Substitutions in a nanobody against a bacterial SMP-30/gluconolactonase/LRE-like protein

The target, possibly one domain of the full protein, has this sequence: MEFLLVSSANSDEVLRYDATTGFFLDVFASGGGLDNPFGLTFGPDGNLYVSSSLTDQVLRYDGTTGFWRCTFWG

The starting nanobody has this sequence: EVQLVESGGGLVQAGGSLRLSCAASGFTHPISATYWYRQAPGKEREWVAAIDNRGNIYYADSVKGRFTISRDNSKNTVYLQMNSLKPEDTAVYYCNVQSQPSVFAVAAYWGQGTQVTVSS

A model of the two together, with the target as the first chain:
């Protein structure tokens, strides 16, 4: 099971694509105040960390479900 | 084609040791980090250890001092040396490899898992 997660600044979302075909699958993560997402990576705890450049924050989403877990200030 | 092959699991007595391997091949972009996770029956998958492409190493509190992650770049293989094993370490262990083609995108690949069983 292979996915590509892509930050989408225009929609304020993290989009999920099939890593093999490139087809769009769904919105993996959104909400929690995410505004103009930029960089993203999985952290060592297995959660997804996304910078929210217009709010100077980093948001943490569950790495499996994409549910917002908390927000860190810049 | 990307392939991840985990190996090294098995049955061991408490206090014993095992070394897990995660051999990676077929990546077209640099690997940015490799993680070990584990999942015991009836529990959520939990993170265990990580090594990033700069060589920084991280451990969950429950395994610090007992487990050691390492990497052999010549073999594209990451190891997890597990010492002083406890019955609570019984789980399927998964490697997770991340590749980051850009700052805007991350791809994650999961192995099939290797069973570790620690008997008392």
């Amino acid at each position: 099971m292979e996915f590509l997660l892509v930050s989408s600044a225009n929609s304020d979302e993290v989009l999920r694509y099939d890593a093999t075909t490139g087809f769009f699958l769904d919105v993996f993560a959104s909400g929690g105040g995410l505004d103009n997402p930029f960089g993203l990576t999985f952290g060592p705890d297995g959660n997804l960390y996304v910078s929210s450049s217009l709010t100077d924050q980093v948001l943490r989403y569950d790495g499996t479900t994409g549910f917002w877990r908390c927000t860190f200030w810049g | 084609e990307v392939q991840l092959v985990e190996s090294g699991g098995g049955l061991v007595q408490a206090g014993g040791s095992l070394r897990l391997s995660c051999a990676a091949s077929g990546f077209t972009h640099p690997i940015s980090a490799t993680y070990w996770y584990r999942q015991a029956p009836g529990k959520e998958r939990e993170w265990v250890a990580a090594i990033d492409n700069r060589g920084n190493i991280y451990y969950a509190d429950s395994v610090k001092g007992r487990f050691t992650i390492s990497r052999d770049n010549s073999k594209n293989t990451v190891y997890l040396q597990m010492n002083s094993l406890k019955p609570e370490d019984t789980a399927v262990y998964y490697c997770n490899v991340q590749s980051q083609p850009s700052v805007f995108a991350v791809a994650a690949y999961w192995g099939q898992g290797t069973q570790v069983t620690v008997s008392s």

The site is mostly strand, covering target Met1 to Ser7 and Phe38 to Gly43, with an adjoining turn around Pro44. The binder's CDR3 pairs with the target backbone at Leu5, Ser7 and Leu40, while binder Tyr35, Tyr37 and Trp47 hydrogen-bond to the backbone between target Phe42 and Gly46. Residues are numbered sequentially along each chain, not by an antibody scheme.

All structures and effects on binding here are computed estimates, not measurements. Each trial alters the parent, meaning the best binder so far.

Is the predicted effect of Ala107 to Leu with Ala108 to Met enhancing, neutral or detrimental? Enhancing, and this variant becomes the parent. Leu107 keeps alanine's contact with target Leu4. Where Ala108 met only target Phe42, Met108 also reaches Phe3 and Leu5 and pairs with the Phe3 backbone. Longer strand pairing and more buried hydrophobic surface probably help, though the credit cannot be divided between the substitutions.

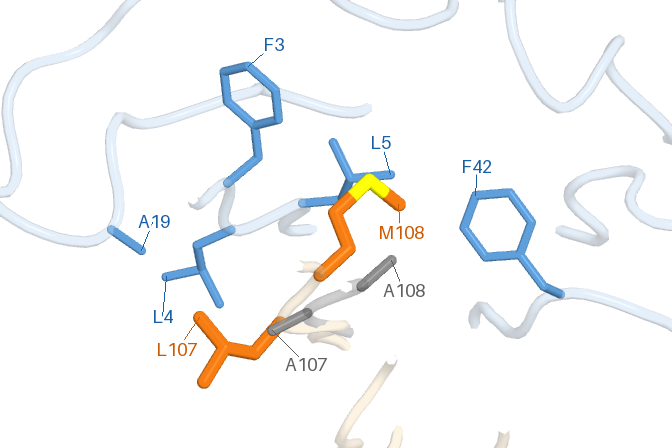
Ala107 to Leu and Ala108 to Met near target Phe3, Leu4, Leu5 and Phe42, with old side chains gray, new ones orange and target residues blue. Each close-up shows one of several predicted models, with close polar atoms joined by dashes; the description keeps to bonds found in a majority of the models.

How do Tyr35 to Leu, Val103 to Gly, Phe104 to Val and Leu107 to Thr change predicted binding? They erode it severely, leaving no reliable modelled complex. In the parent, Tyr35 hydrogen-bonds to the backbone of target Phe42 and Gly43, Val103 and Phe104 cover target Phe38, and Leu107 lies against target Leu4. All four side chains shrink, so the loss may be cumulative.

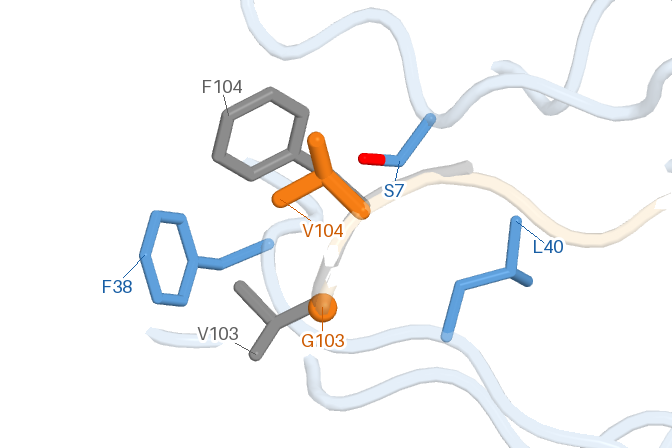
Val103 to Gly and Phe104 to Val beside target Ser7, Phe38 and Leu40.

With Ala50 to Phe and Phe104 to Ser, does predicted binding match, exceed or fall short of the parent's? It roughly matches, and the parent stays. Phe50 rests on target Pro44, which alanine only grazed. Ser104 keeps the backbone pairing with target Ser7 and trades nonpolar contact with target Phe38 for a hydrogen bond to its backbone. A ring at 104 appears dispensable.

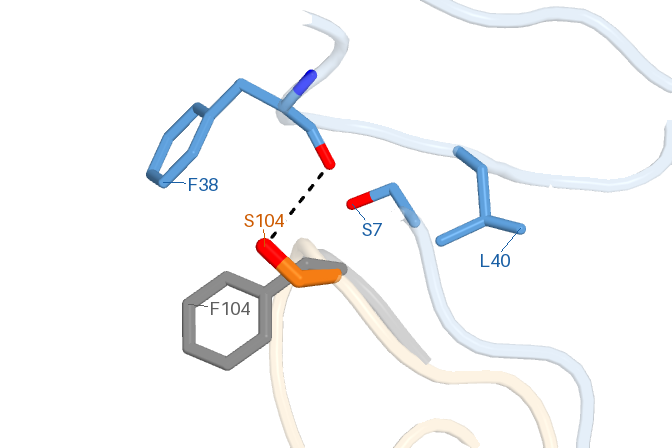
Phe104 to Ser beside target Ser7, Phe38 and Leu40.

Might Phe104 to Pro be expected to weaken binding? Yes, poorer binding is expected, and the binder's placement becomes uncertain. Phe104 pairs with target Ser7 through its backbone. Proline lacks an amide hydrogen and restricts backbone shape, so it probably disrupts pairing that serine preserves.

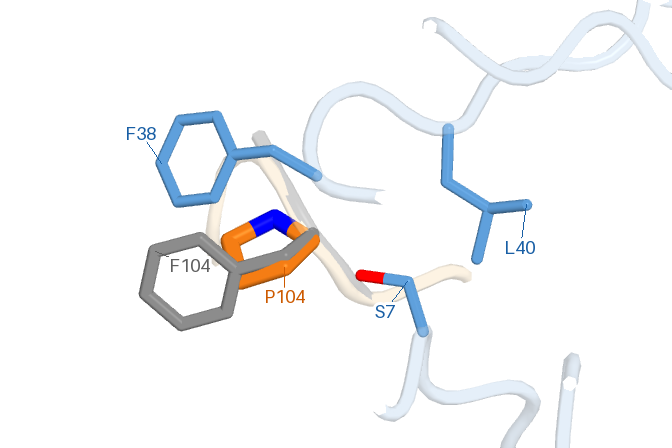
Phe104 to Pro near target Ser7, Phe38 and Leu40.

True or false: with Gln98 to Asn, Gln100 to Gly, Phe104 to Ser and Tyr109 to Trp, predicted binding falls below the parent's? True. Asn98 still touches target Phe42, Ser104 still pairs with target Ser7, and Trp109 adds a hydrogen bond to target Glu2. Gly100, however, loses glutamine's hydrogen bonds to target Thr41 and the Leu40 backbone. That is a plausible cause, though it is not isolated.

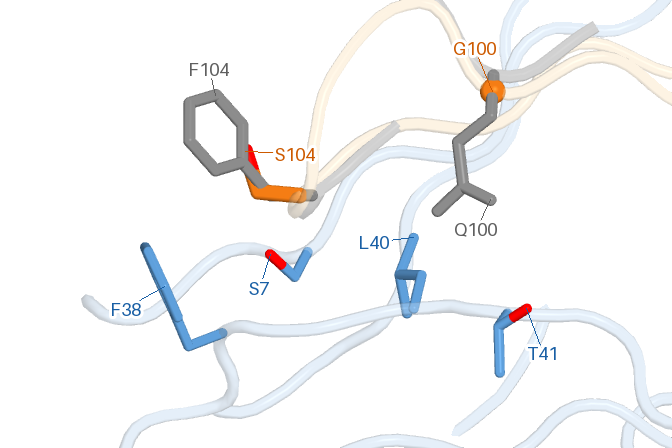
Gln100 to Gly and Phe104 to Ser with target Ser7, Phe38, Leu40 and Thr41.

For predicted binding, is Tyr35 to Leu with Phe104 to Tyr an upgrade or a downgrade? A downgrade, with no dependable binding geometry. Leucine cannot make Tyr35's hydrogen bonds to the target backbone, while Tyr104 adds a hydroxyl to the ring that lay against target Phe38. The first change looks more disruptive, but either could contribute.

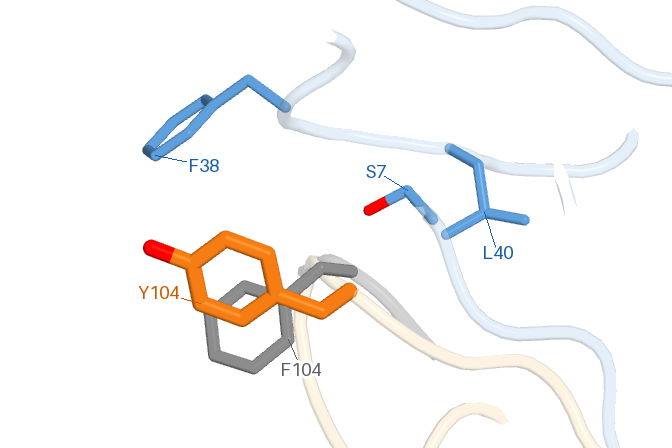
Phe104 to Tyr near target Ser7, Phe38 and Leu40.

Are Tyr35 to Met, Tyr58 to Asn, Gln100 to Arg and Met108 to Tyr together predicted to be enhancing, neutral or detrimental? About neutral, so the parent stays. Met35 touches target Gly46 but loses tyrosine's hydrogen bonds, and Asn58 remains against target Pro44. Arg100 keeps the bond to the target's Leu40 backbone but only leans on Thr41. Tyr108 preserves methionine's contacts and adds a hydrogen bond to target Arg16. Gains and losses may cancel.

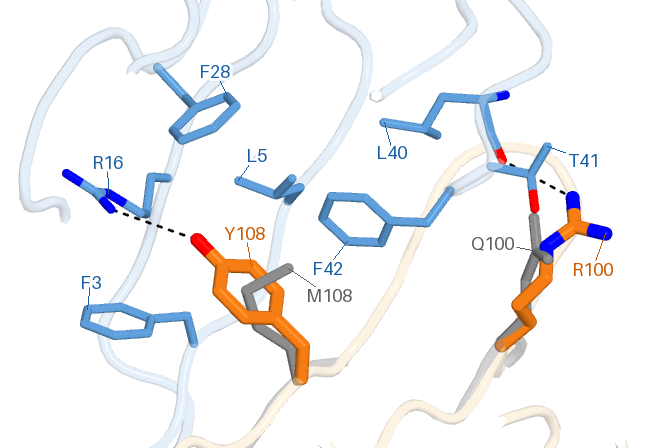
Gln100 to Arg and Met108 to Tyr with target Phe3, Arg16, Leu40, Thr41 and Phe42.

What do Leu107 to Lys and Tyr109 to Asp do to predicted binding? They erode it, and the model finds no convincing fit. Lysine brings a charge to where Leu107 met the nonpolar target Leu4. Aspartate replaces a ring lying against target Glu2 with a like charge. Both are plausible mismatches.

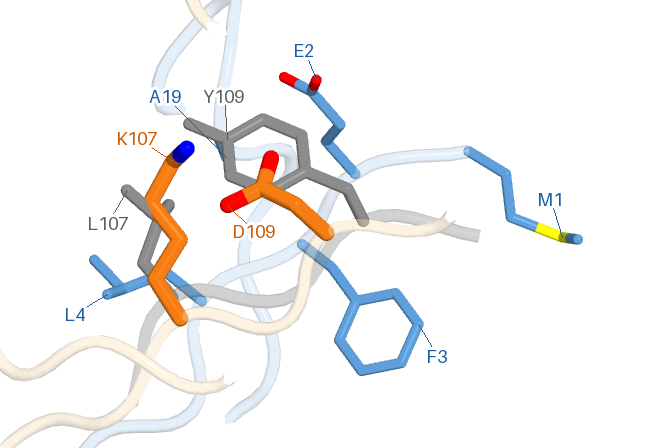
Leu107 to Lys and Tyr109 to Asp near target Glu2, Phe3 and Leu4.

Does Gln98 to Met retain, exceed or fall short of the parent's predicted binding? It falls short. Methionine touches target Phe42 as glutamine did, but binder Tyr37 and Arg45 lose contact with target Thr64. The binder may sit slightly differently, though the local contacts do not explain why.

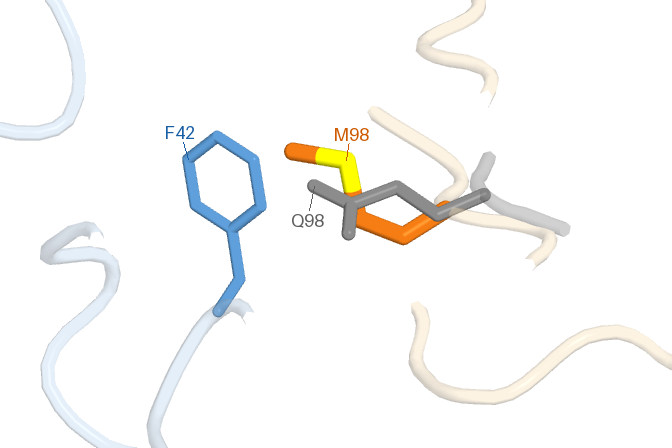
Gln98 to Met beside target Phe42.

Should Tyr58 to Trp with Met108 to Phe be expected to bind more poorly? Yes, much more poorly, with no trustworthy modelled arrangement. Tyr58 lay against target Pro44, and Met108 among target Phe3, Leu5 and Phe42. Since tyrosine fitted at 108 earlier, crowding by Trp58 is a reasonable suspect, but Phe108 cannot be cleared.

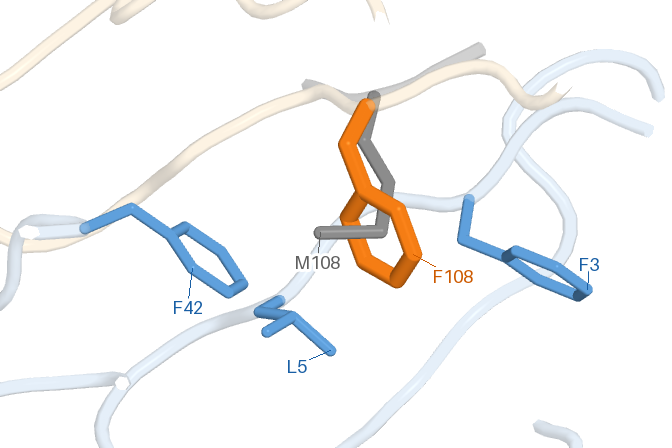
Met108 to Phe among target Phe3, Leu5 and Phe42.

True or false: Ala50 to Phe alone lowers predicted binding? False; it is about the same, and the parent stays. The ring makes fuller contact with target Pro44, and binder Trp47 gains a hydrogen bond to that residue's backbone. Binder Tyr35 loses its nonpolar contact with target Phe42, and the hold on target Thr64 loosens, perhaps offsetting the gain.

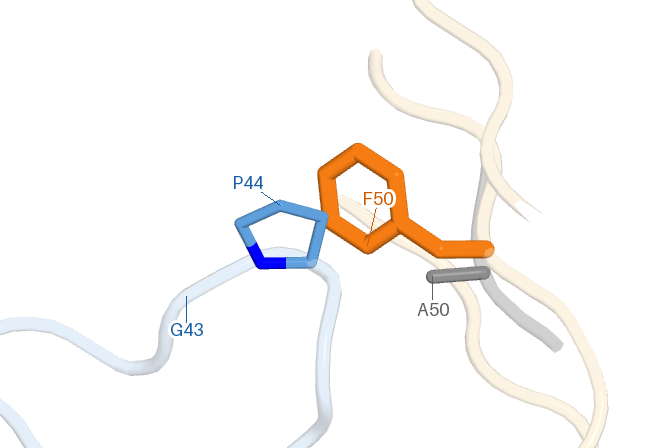
Ala50 to Phe near target Gly43 and Pro44.

Is Tyr35 to Ser with Leu107 to His a predicted upgrade or downgrade? A large downgrade, leaving the binder without a clear placement. Serine is probably too short to reach the target backbone at Phe42 and Gly43, and histidine is a more polar partner for target Leu4. Their separate costs are unknown.

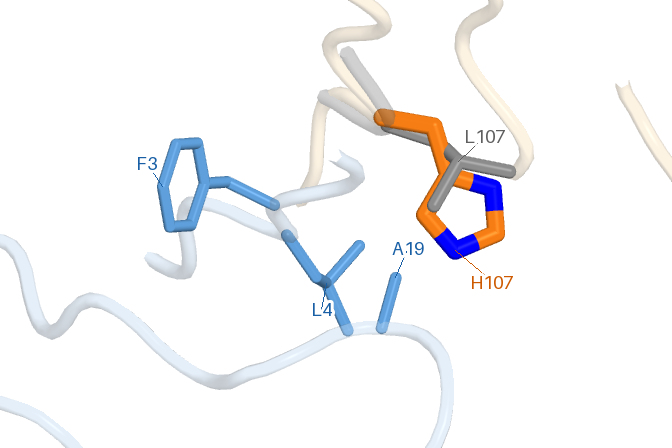
Leu107 to His near target Phe3, Leu4 and Ala19.

Do Tyr35 to Val, Phe104 to Tyr, Val106 to Ile and Leu107 to Asn enhance, preserve or impair predicted affinity? They impair it greatly, and no credible complex emerges. Tyr104 and Ile106 modestly enlarge side chains that meet target Phe38 and the Leu40 and Phe42 pair, respectively. Val35 gives up tyrosine's hydrogen bonding, and Asn107 puts an amide by target Leu4. These two more drastic changes are likelier causes.

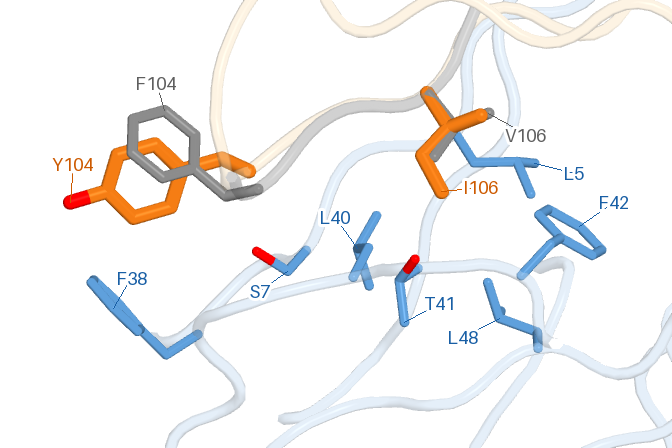
Phe104 to Tyr and Val106 to Ile with target Leu5, Ser7, Phe38, Leu40 and Phe42.

How does predicted binding respond to Tyr35 to Leu with Tyr109 to Phe? It weakens, and the binding position is unresolved. Phe109 retains the ring that lay against target Glu2, whereas Leu35 removes both a ring and a hydrogen-bonding hydroxyl. Every Leu35 variant so far has lost ground, which points toward that substitution without isolating it.

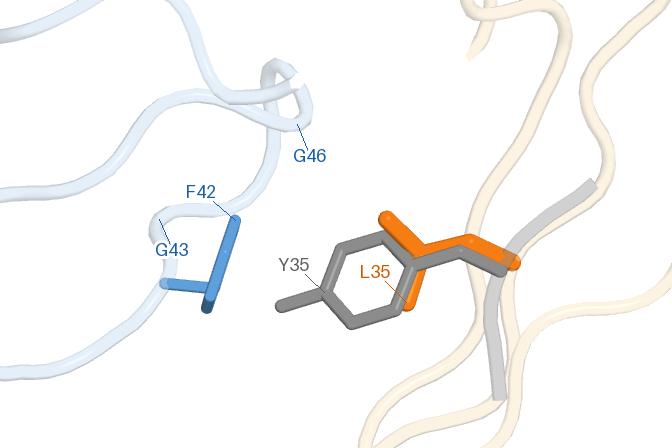
Tyr35 to Leu beside target Phe42, Gly43 and Gly46.

Does Tyr58 to Asn match, exceed or fall short of the parent in predicted binding? It exceeds it and becomes the parent. Both side chains touch target Pro44, so the contacts do not explain the gain. A smaller polar residue may fit this turn more comfortably, and its benefit may have masked a cost in the earlier variant containing Met35.

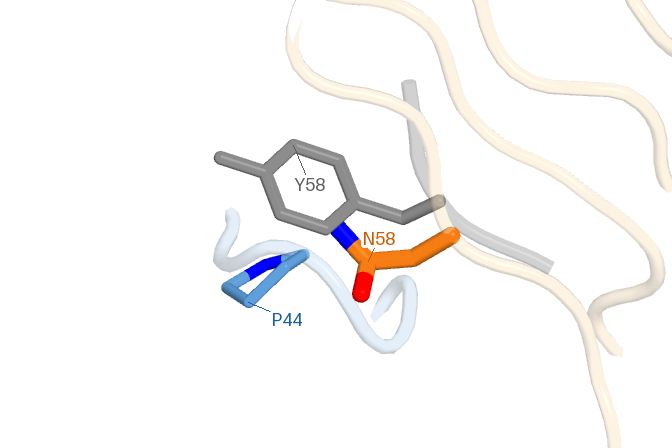
Tyr58 to Asn beside target Pro44.

Might Gln98 to Met, Val103 to Ile, Leu107 to Ala and Tyr109 to Ile be expected to weaken binding? Yes, and by a wide margin. Met98 and Ile109 keep their contacts with target Phe42 and Glu2, and Ile103 gains contact with target Phe38. Ala107, though, only brushes target Leu4, and binder Trp47 slips off target Pro44. Met98 was unfavorable alone, and the loss of leucine probably adds to the cost.

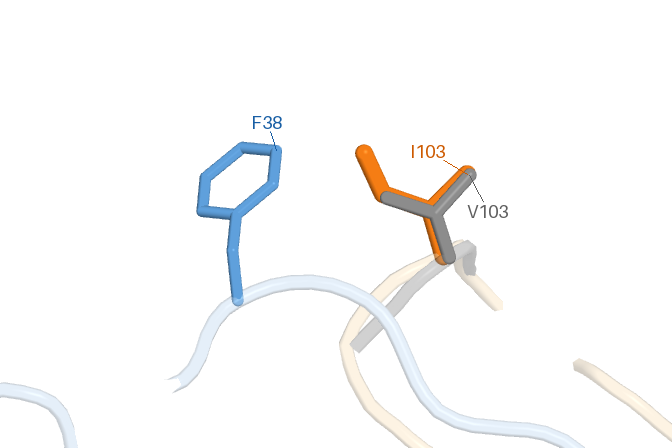
Val103 to Ile beside target Phe38.

True or false: with Ala50 to Phe, Pro101 to Leu, Phe104 to Ser and Ala105 to Ile, predicted binding drops? False; it improves, and this variant becomes the parent. Ile105 settles against target Val6, which alanine scarcely reached, while Leu101 only skims target Leu4. Ser104 adds hydrogen bonds to target Ser7 and the Phe38 backbone. Phe50 covers target Pro44, whose backbone now bonds to binder Asn58. Phe50 with Ser104 was neutral earlier, so Ile105 is an attractive explanation, although Leu101 or cooperation with Asn58 could also matter.

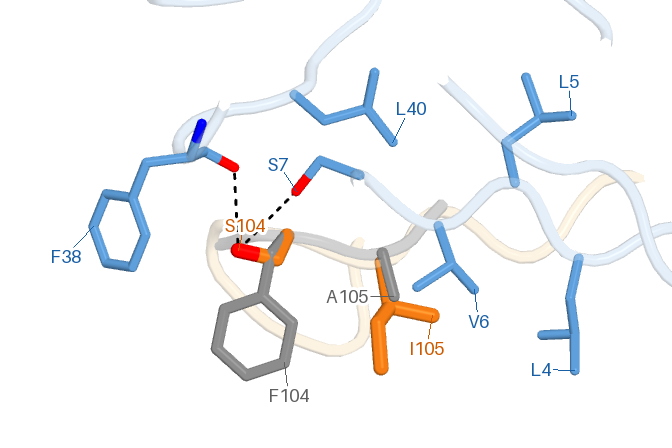
Phe104 to Ser and Ala105 to Ile with target Leu4, Val6, Ser7 and Phe38.

Is Val106 to Tyr an upgrade or a downgrade in predicted binding? A downgrade. Tyrosine keeps valine's pairing with target Leu5 and contacts with Leu40 and Phe42, and it also reaches target Thr41 and bonds to the Phe42 backbone. Yet binder Gln100 loses its hydrogen bond to target Thr41, suggesting that the large ring crowds an existing interaction.

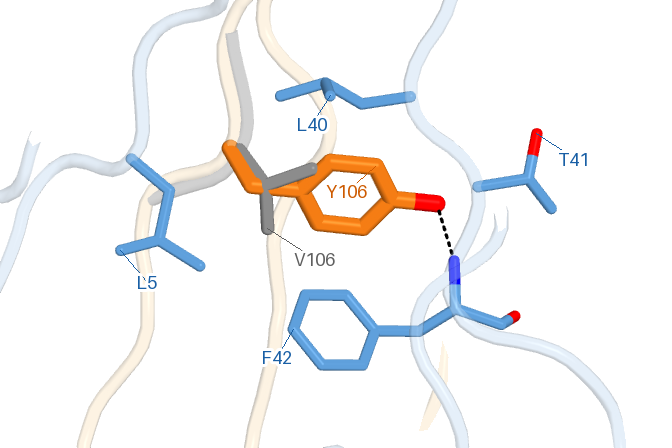
Val106 to Tyr among target Leu5, Leu40, Thr41 and Phe42.

The best design overall carries Phe50, Asn58, Leu101, Ser104, Ile105, Leu107 and Met108. It has a confidently modelled interface and is predicted to bind far better than the starting nanobody.

Its sequence is: EVQLVESGGGLVQAGGSLRLSCAASGFTHPISATYWYRQAPGKEREWVAFIDNRGNINYADSVKGRFTISRDNSKNTVYLQMNSLKPEDTAVYYCNVQSQLSVSIVLMYWGQGTQVTVSS

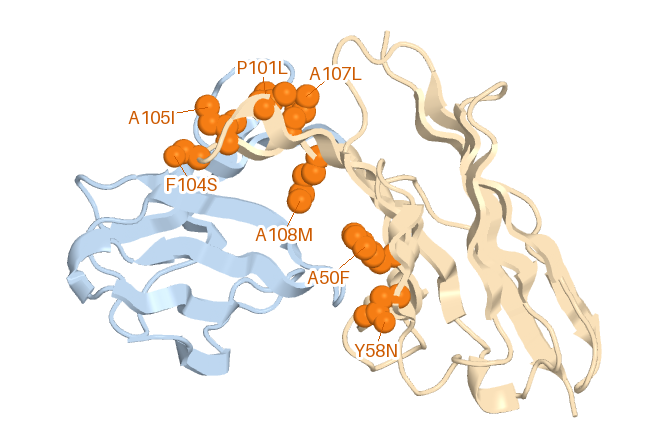
The final complex, with the target pale blue, the binder pale orange and side chains that differ from the start as orange spheres.

The predictions favor a CDR3 that runs along the target's first strand, with binder residues 104, 106, 108 and 110 pairing with the backbone of target Ser7, Leu5, Phe3 and Met1, and binder Val103 pairing with target Leu40. Hydrophobic side chains line this stretch: Ile105 against target Val6, a compact Val106 against Leu40 and Phe42, Leu107 against Leu4, and Met108 among Phe3, Leu5 and Phe42. Position 104 accepts serine or phenylalanine. Around this core, the favored binder keeps Tyr35 and Gln100 for hydrogen bonds to the target's Leu40 to Gly43 segment, Gln98 beside target Phe42, and a small polar Asn58 at target Pro44.

Single substitutions argue against proline at 104, tyrosine at 106 and methionine at 98. Evidence from combinations, which is less certain, argues against leucine, valine or serine at 35, small or polar residues at 107, glycine at 100, tryptophan at 58 and an acid at 109 facing target Glu2.